Engineer: What is the target, and where does the binder sit?

Analyst: It is a bacterial GIY-YIG domain-containing protein, possibly just one domain of it. The site spans helical and strand residues and nearby loops.

Engineer: The target sequence is: MATNFYYVYALKDPRRSPAIPFYIGKGTGSRAFDHLIKPDNTEKYKRIKEIESSNSKVIIDILVDDLDESQALKIEAELISAFGTTSTGGILTNAIIPSGLGTNNRKGIIIPQGAIEKAQLGLELLKNSVLELVKANPNGVSNSDVASLLGLRSDYNGNQKDYLSYSILGLLLREKKIKRDKIAGRISHKEI

The starting 63-residue minibinder is: MKYKFPVRLIEGFYRLFRDTKYSDEEFIEMVKNMPPEEVFEKLVKENPEGPEDFLRYLERVQR

This is the structural model for those sequences.
């Protein structure tokens, strides 16, 4: 059942007028405000500390509320794509490059504005969809289950291949959000 | 969060809280663990000029 507790928000830097957004997020409850007290090593938190050291207060704006998660993900990603991130020439401190990506751009390759952000949205949506399927099935799901039930199969020369779902499950395993069990010779995936 | 707390209300309280003696940690603790009525009373006591601005803010977001 869908729930409409989600919202999309901006953290803004008030040291200029008008205040400049430096982070776009989605959340429920007090998520947008928790950033003030949760230290981490992100560029977003470093910016919060920089603003505070200037005797200013981060502005926290709720841009739209009463959303379900899917709506919030879409709006968040469209806003991040529109503003861009500092790593792609924009202004947001959102982390958009998954682990393992270096900057090995070959000479002459043009990255269209917003392309990285769209790729990251697609990846996050796929990961969330697979994780939700795994969570809903405490007895476990196989890679083939994920591929068939979520429509993620790729066919090649008449052979069904489950490479996409396999890769997504691999990411979730590395992030320690799911685990693999071998039960009666069959591999299954379960929530940790 | 212990209580159902609409995010637009948290947003309004955040604007009031900025002119009080309360720390960020104290503010977050209040919104997670107190009913909204109690949070409002604590913030107004420390910022009596703030409620008028908060009411005007609520009128704008509800329209």
């Amino acid at each position: 059942m869908a729930t409409n507790f989600y919202y999309v928000y901006a953290l803004k830097d008030p040291r200029r007028s008008p205040a400049i957004p430096f982070y776009i997020g989605k959340g429920t409850g007090s998520r947008a405000f928790d950033h003030l007290i949760k230290p981490d090593n992100t560029e977003k938190y470093k910016r919060i500390k920089e603003i505070e050291s200037s005797n200013s207060k981060v502005i926290i704006d709720i841009l739209v509320d009463d959303l379900d998660e899917s709506q919030a993900l879409k709006i968040e990603a469209e806003l991040i794509s529109a503003f861009g991130t500092t790593s792609t020439g924009g202004i947001l401190t959102n982390a958009i490059i998954p682990s393992g990506l270096g900057t090995n751009n070959r000479k002459g390759i043009i990255i269209p504005q917003g392309a990285i952000e769209k790729a990251q949205l697609g990846l996050e949506l796929l990961k969330n969809s697979v994780l939700e399927l795994v969570k809903a099935n405490p007895n476990g799901v196989s890679n083939s289950d994920v591929a068939s039930l979520l429509g993620l199969r790729s066919d090649y020369n008449g052979n069904q291949k489950d490479y996409l779902s396999y890769s997504i499950l691999g990411l979730l395993l590395r992030e320690k959000k799911i685990k693999r069990d071998k039960i009666a010779g069959r591999i299954s995936h379960k929530e940790i | 969060m212990k209580y159902k707390f609409p995010v637009r209300l948290i947003e309004g309280f955040y604007r009031l809280f900025r002119d009080t003696k309360y720390s960020d940690e104290e503010f977050i603790e209040m919104v997670k663990n107190m009913p909204p009525e109690e949070v409002f009373e604590k913030l107004v006591k420390e910022n009596p000029e703030g409620p008028e601005d908060f009411l005007r803010y609520l009128e704008r977001v509800q329209r």

Analyst: Every structure and effect on binding here is computed, not measured. Each variant is built on and compared with the reference, meaning the best design so far.

Engineer: With Val7Phe and Tyr14Leu, would the binder hold the target more firmly?

Analyst: No, far less firmly, by prediction. In the binder's first helix, Val7 rests against target Tyr7 and Ile62, while Tyr14 meets target Phe33, Leu36 and Ile60 and hydrogen-bonds to the Val58 backbone. The variant has no reliable placement, and neither substitution can be blamed alone.

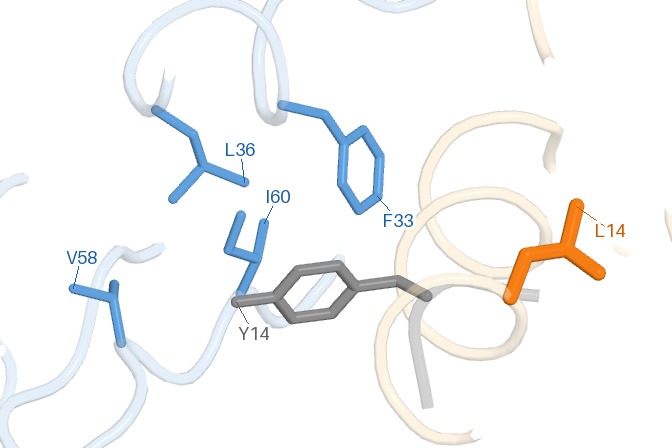
Tyr14Leu is overlaid on the reference pose, old side chain gray and new orange, with target Phe33, Leu36, Val58 and Ile60 blue. These views use one predicted model apiece and draw its polar contacts as dashes; the text counts only contacts that most of the models share.

Engineer: True or false: Ile10Leu binds less tightly than the reference.

Analyst: True, predicted binding is far weaker. Binder Ile10 lies against target Ser30 and Phe33. Leucine is the same size but branches differently, and the complex becomes uncertain. Shape may matter in this particular background.

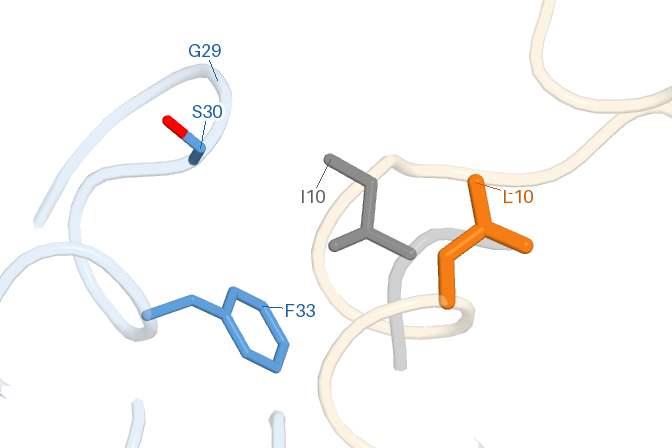
Ile10Leu is overlaid on the reference pose near target Gly29, Ser30 and Phe33.

Engineer: Suppose Val31Tyr is introduced. What happens to binding?

Analyst: It is expected to weaken sharply. Val31, in the binder's second helix, only grazes target Ser30. A large ring may not fit there, though no dependable pose emerges to confirm that.

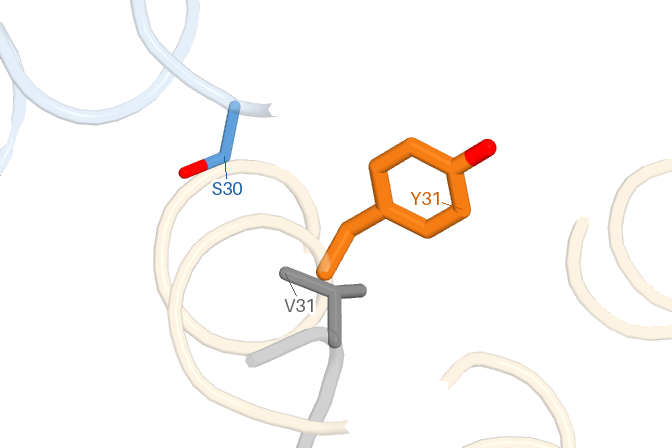
Val31Tyr is overlaid on the reference pose beside target Ser30.

Engineer: How does binding shift, if at all, with Phe5Met and Asp24Asn?

Analyst: It shifts upward in the prediction, and this variant becomes the reference. Binder loop position 5 has no consistent target contact either way. On the second helix, Asp24 forms a salt bridge with target Lys57 but sits near the negative Glu52. Neutral Asn24 gives up that bridge, hydrogen-bonds to target Glu52 and still touches Leu36. Relief of repulsion is plausible, although the substitutions arrive together.

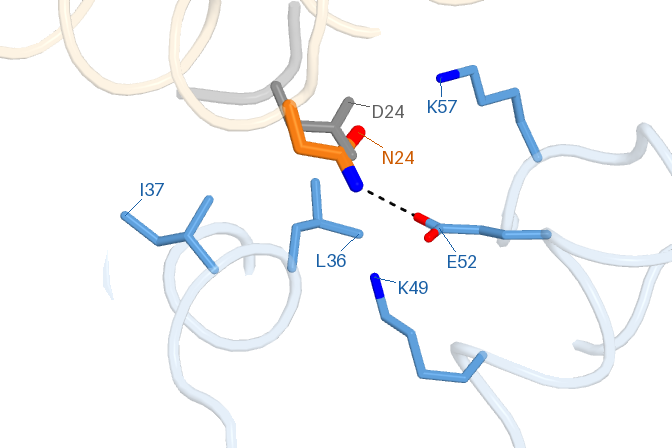
Asp24Asn is shown with target Leu36, Glu52 and Lys57.

Engineer: Would you call the result of Tyr14Leu, Asn24Glu and Arg63Ala stronger or weaker?

Analyst: Much weaker, as modelled, with no trustworthy pose. Leucine cannot make binder Tyr14's side-chain hydrogen bond, and glutamate could restore repulsion with target Glu52. The binder's terminal Arg63 only brushes target Asp66. Their separate effects are unresolved.

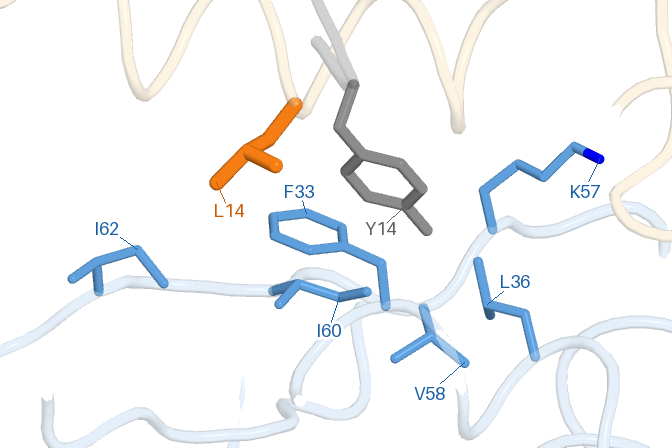
Tyr14Leu is overlaid on the reference pose among target Phe33, Leu36, Val58 and Ile60.

Engineer: Is the variant with Met1Glu, Val7Leu and Ile10Thr stronger or weaker than the reference?

Analyst: Far weaker by prediction, and its placement is unclear. Binder Met1 normally lies against target Gly29 and Ser30. Adding charge there, bulk beside target Tyr7 and Ile62, and polarity beside Phe33 could each disturb packing.

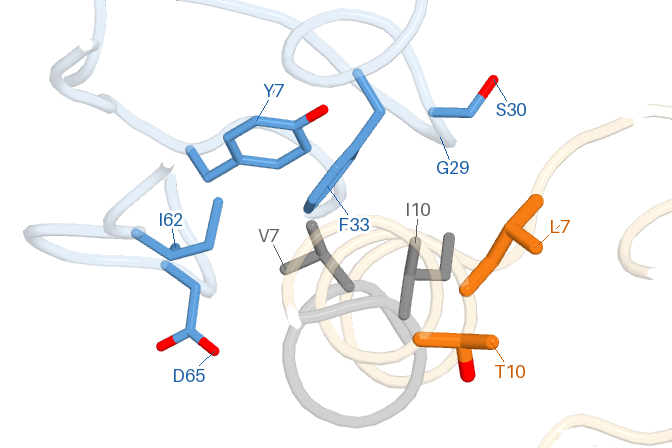
Val7Leu and Ile10Thr are overlaid on the reference pose near target Tyr7, Ser30, Phe33 and Ile62.

Engineer: Would Arg18Ala give a firmer hold?

Analyst: No, the computed hold is far looser. Arg18, on the binder's first helix, lies along target Lys57. Both are positive, but their long hydrocarbon segments can pack together. Alanine lacks that reach, which may be why no convincing pose remains.

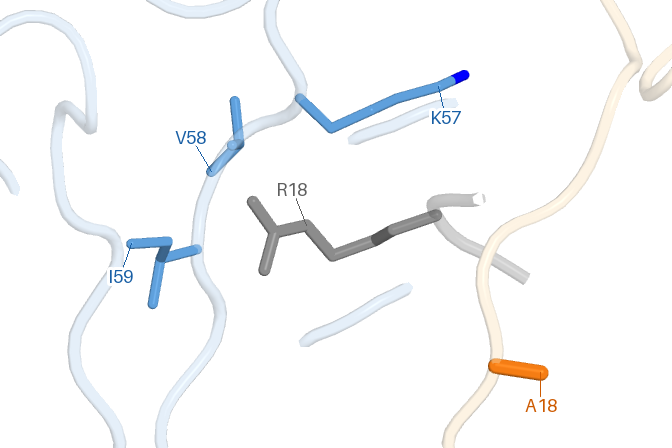
Arg18Ala is overlaid on the reference pose beside target Lys57, Val58 and Ile59.

Engineer: True or false: Val7Leu alone binds less tightly than the reference.

Analyst: True, predicted binding falls. Leucine still meets target Tyr7 and Ile62, and binder Phe17 gains contact with target Lys57. However, binder Met1 leaves target Gly29 and Ser30, and binder Arg8 stops packing against target Asp65. The extra bulk may shift the helix.

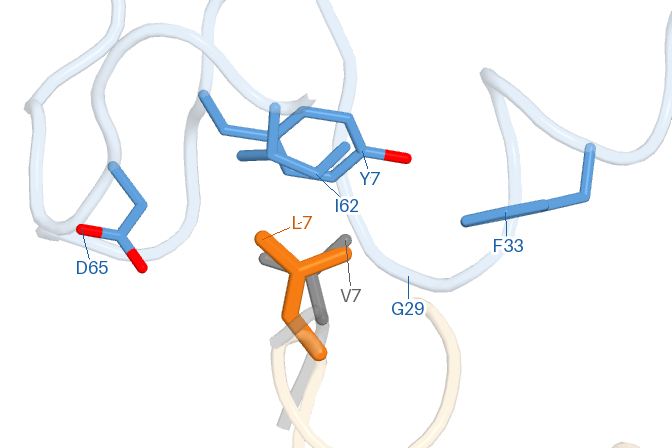
Val7Leu is shown with target Tyr7, Ile62 and Asp65.

Engineer: Suppose the binder carries Pro51Lys. What happens?

Analyst: Binding is expected to improve, making this the new reference. Neither residue makes lasting target contact from the fourth helix, but binder Arg18 gains a hydrogen bond to the backbone of target Lys57. Replacing proline might alter the helix and act indirectly; the local contacts offer no explanation.

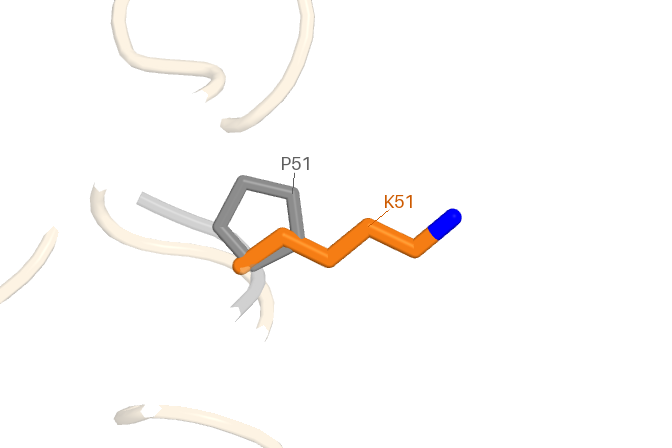
Pro51Lys is shown with no target residue close enough to draw.

Engineer: How does binding shift with Ile10Leu, Phe17Tyr and Lys45Glu?

Analyst: It hardly shifts in the prediction, so the reference stays. Binder Leu10 keeps the contacts with target Ser30 and Phe33, so leucine is tolerated in this setting. On the same helix, Tyr17 packs against and hydrogen-bonds to target Lys57, whereas the reference's Phe17 has no regular partner. Position 45, in the third helix, stays out of the interface. Gains and losses may cancel.

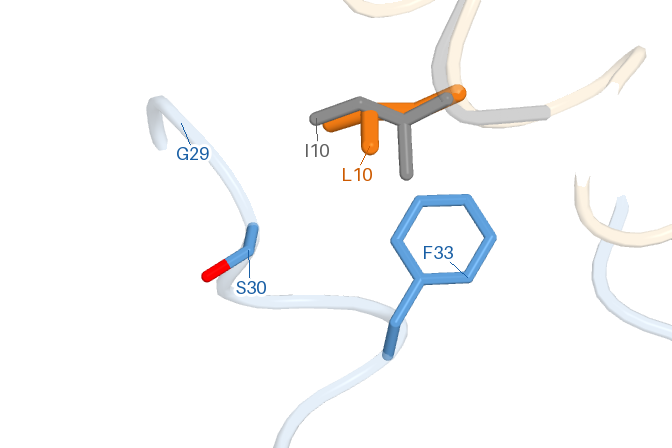
Ile10Leu is shown with target Gly29, Ser30 and Phe33.

Engineer: Would Arg8Tyr, Ile10Phe and Ile28Lys make a stronger or weaker binder?

Analyst: A much weaker one, as computed, without a credible pose. Binder Arg8 contacts target Ile62 and forms a salt bridge with Asp65, which tyrosine cannot do. Phenylalanine enlarges position 10, and lysine puts charge where binder Ile28 covers the hydrophobic target Phe33 and Ile37. Any of these could contribute.

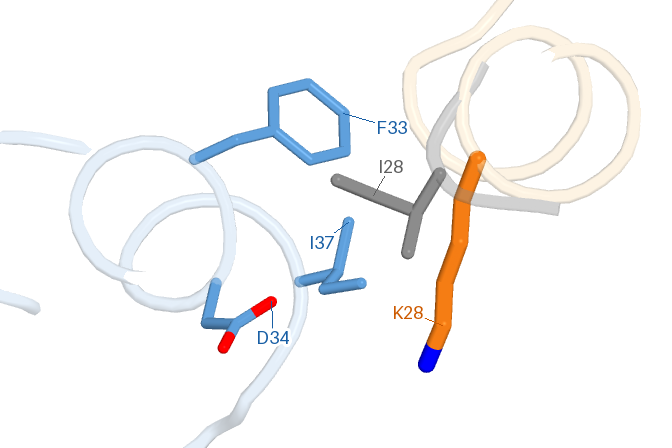
Ile28Lys is shown with target Phe33, Asp34 and Ile37.

Engineer: With Asn24Asp and Lys51Pro, would the binder hold on more firmly?

Analyst: No, predicted binding drops steeply and the pose becomes uncertain. These reversions replace the amide that bonds to target Glu52 with an acid, and return proline to the fourth helix. Only binder Met5 still differs from the start, so it apparently cannot sustain the gains alone.

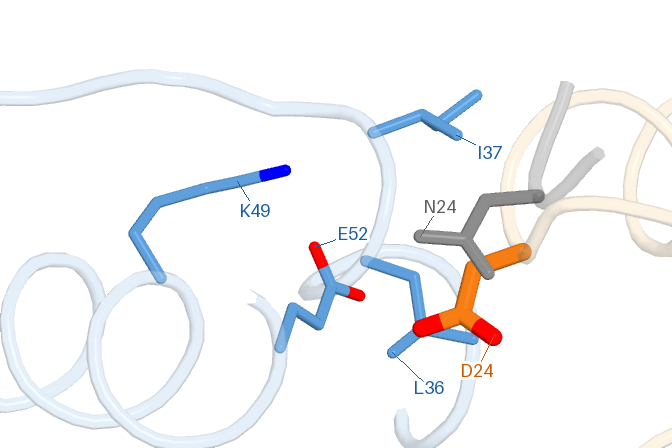
Asn24Asp is overlaid on the reference pose near target Leu36, Lys49 and Glu52.

Engineer: True or false: Asn24Phe binds less tightly than the reference.

Analyst: True, far less tightly by prediction, with no settled placement. Phenylalanine cannot supply asparagine's hydrogen bond to target Glu52 and may crowd target Leu36. Merely being uncharged seems insufficient here.

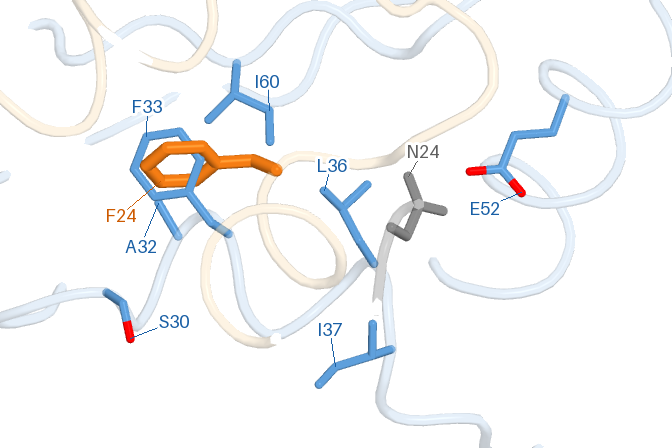
Asn24Phe is overlaid on the reference pose near target Leu36, Ile37 and Glu52.

Engineer: Suppose Glu11His is introduced. What follows?

Analyst: Little change in binding is expected, and the reference stays. Histidine removes a first-helix negative charge near target Asp61, adds contact with target Phe33, and moves a hydrogen bond from the target backbone at Ile62 to Ile60. Binder Arg15, however, loses its salt bridge to target Asp61, perhaps offsetting any benefit.

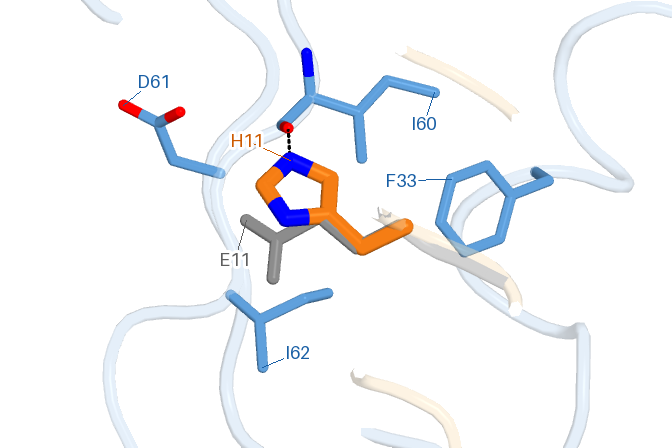
Glu11His is shown with target Phe33, Ile60, Asp61 and Ile62.

Engineer: How does binding shift with Ile10Leu, Phe17Tyr and Val31Ile?

Analyst: Upward, as modelled, and all three enter the reference. Binder Leu10 touches target Phe33 but no longer Ser30, binder Tyr17 packs against and hydrogen-bonds to target Lys57, and binder Ile31 grazes target Ser30 and Phe33. Binder Arg18 adds a hydrogen bond to the target's Val58 backbone. The earlier variant sharing the first two substitutions only ties, so Ile31 may help by filling space, but the absence of Lys45Glu could also matter.

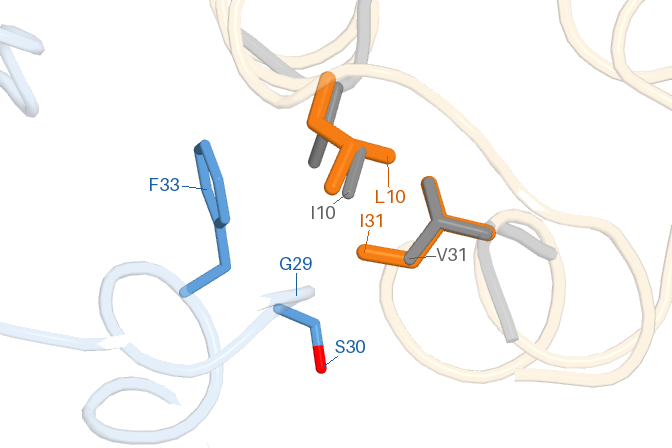
Ile10Leu and Val31Ile are shown with target Gly29, Ser30 and Phe33.

Engineer: Would you call Gln62Leu stronger or weaker?

Analyst: Neither; predicted binding is comparable, so it is not kept. Neither side chain engages the target consistently from the fourth helix. Binder Leu10 picks up contact with target Ser30, without evident benefit.

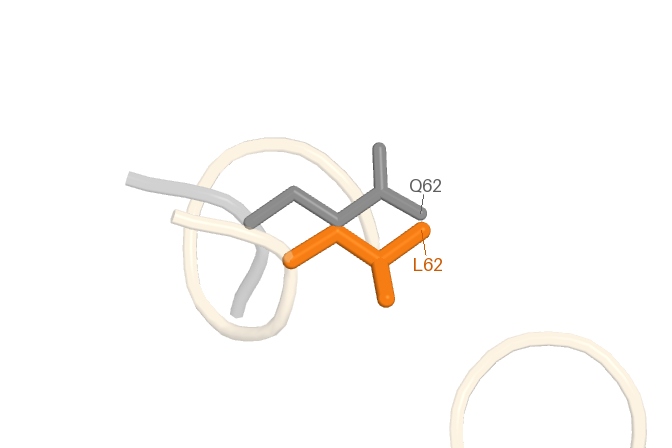
Gln62Leu is shown with no target residue within drawing range.

Engineer: Is the variant with Leu10Glu and Tyr17His stronger or weaker than the reference?

Analyst: Weaker, by prediction. Binder Glu10 touches target Ser30 and Phe33, placing charge against a hydrophobic ring, while binder His17 fails to retain target Lys57. Binder Met1 also loses its packing, and binder Arg18 its hydrogen bond to the target's Lys57 backbone. Either substitution could be responsible.

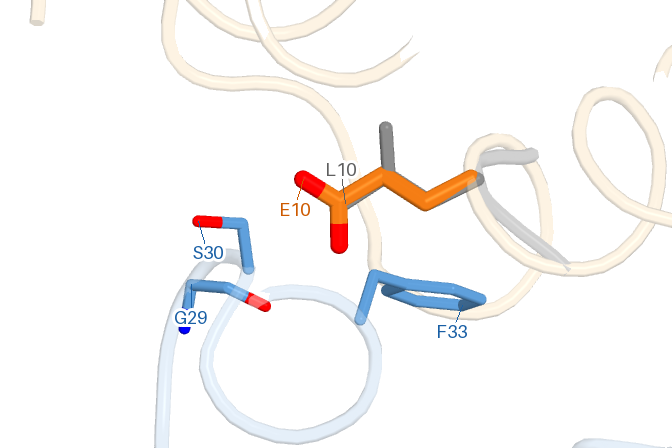
Leu10Glu is shown with target Gly29, Ser30 and Phe33.

Engineer: Which design is best overall?

Analyst: The one carrying Phe5Met, Ile10Leu, Phe17Tyr, Asp24Asn, Val31Ile and Pro51Lys. It is predicted to bind far better than the start, with a confidently modelled interface.

Its sequence is: MKYKMPVRLLEGFYRLYRDTKYSNEEFIEMIKNMPPEEVFEKLVKENPEGKEDFLRYLERVQR

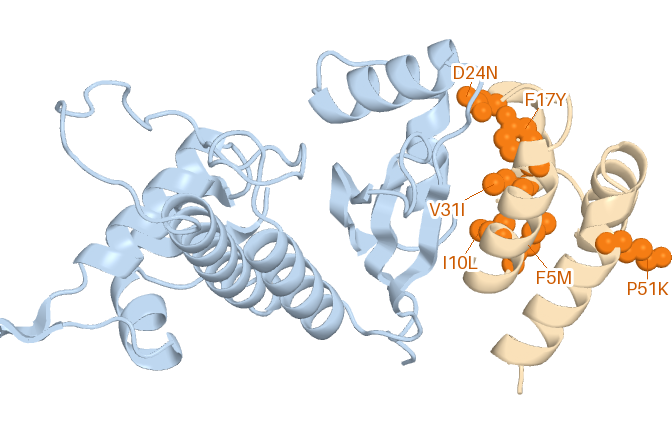
The final complex shows the target in pale blue and the binder in pale orange, with substituted side chains as orange spheres.

Engineer: What does this target want from a binder?

Analyst: The predictions favor closely fitted hydrophobic side chains on two helices. Binder Val7 suits target Tyr7 and Ile62, while binder Leu10, Tyr14 and Ile28 surround target Phe33, with Ile31 at the margin. Leucine at position 10 depends on the surrounding sequence.

Around that patch, the favored design pairs binder Arg8 and Arg15 with target Asp65 and Asp61, respectively. It places binder Tyr17 and a long Arg18 beside target Lys57, and a small, neutral hydrogen-bond donor, Asn24, beside target Glu52. Away from the interface, lysine is favored over proline at binder position 51.

The predictions argue against enlarging binder position 7, shortening 18, or putting aromatic rings at 24 or 31. Leucine at 14, acids at 10 or 24, and lysine at 28 also look unfavorable, though that evidence comes only from combined substitutions.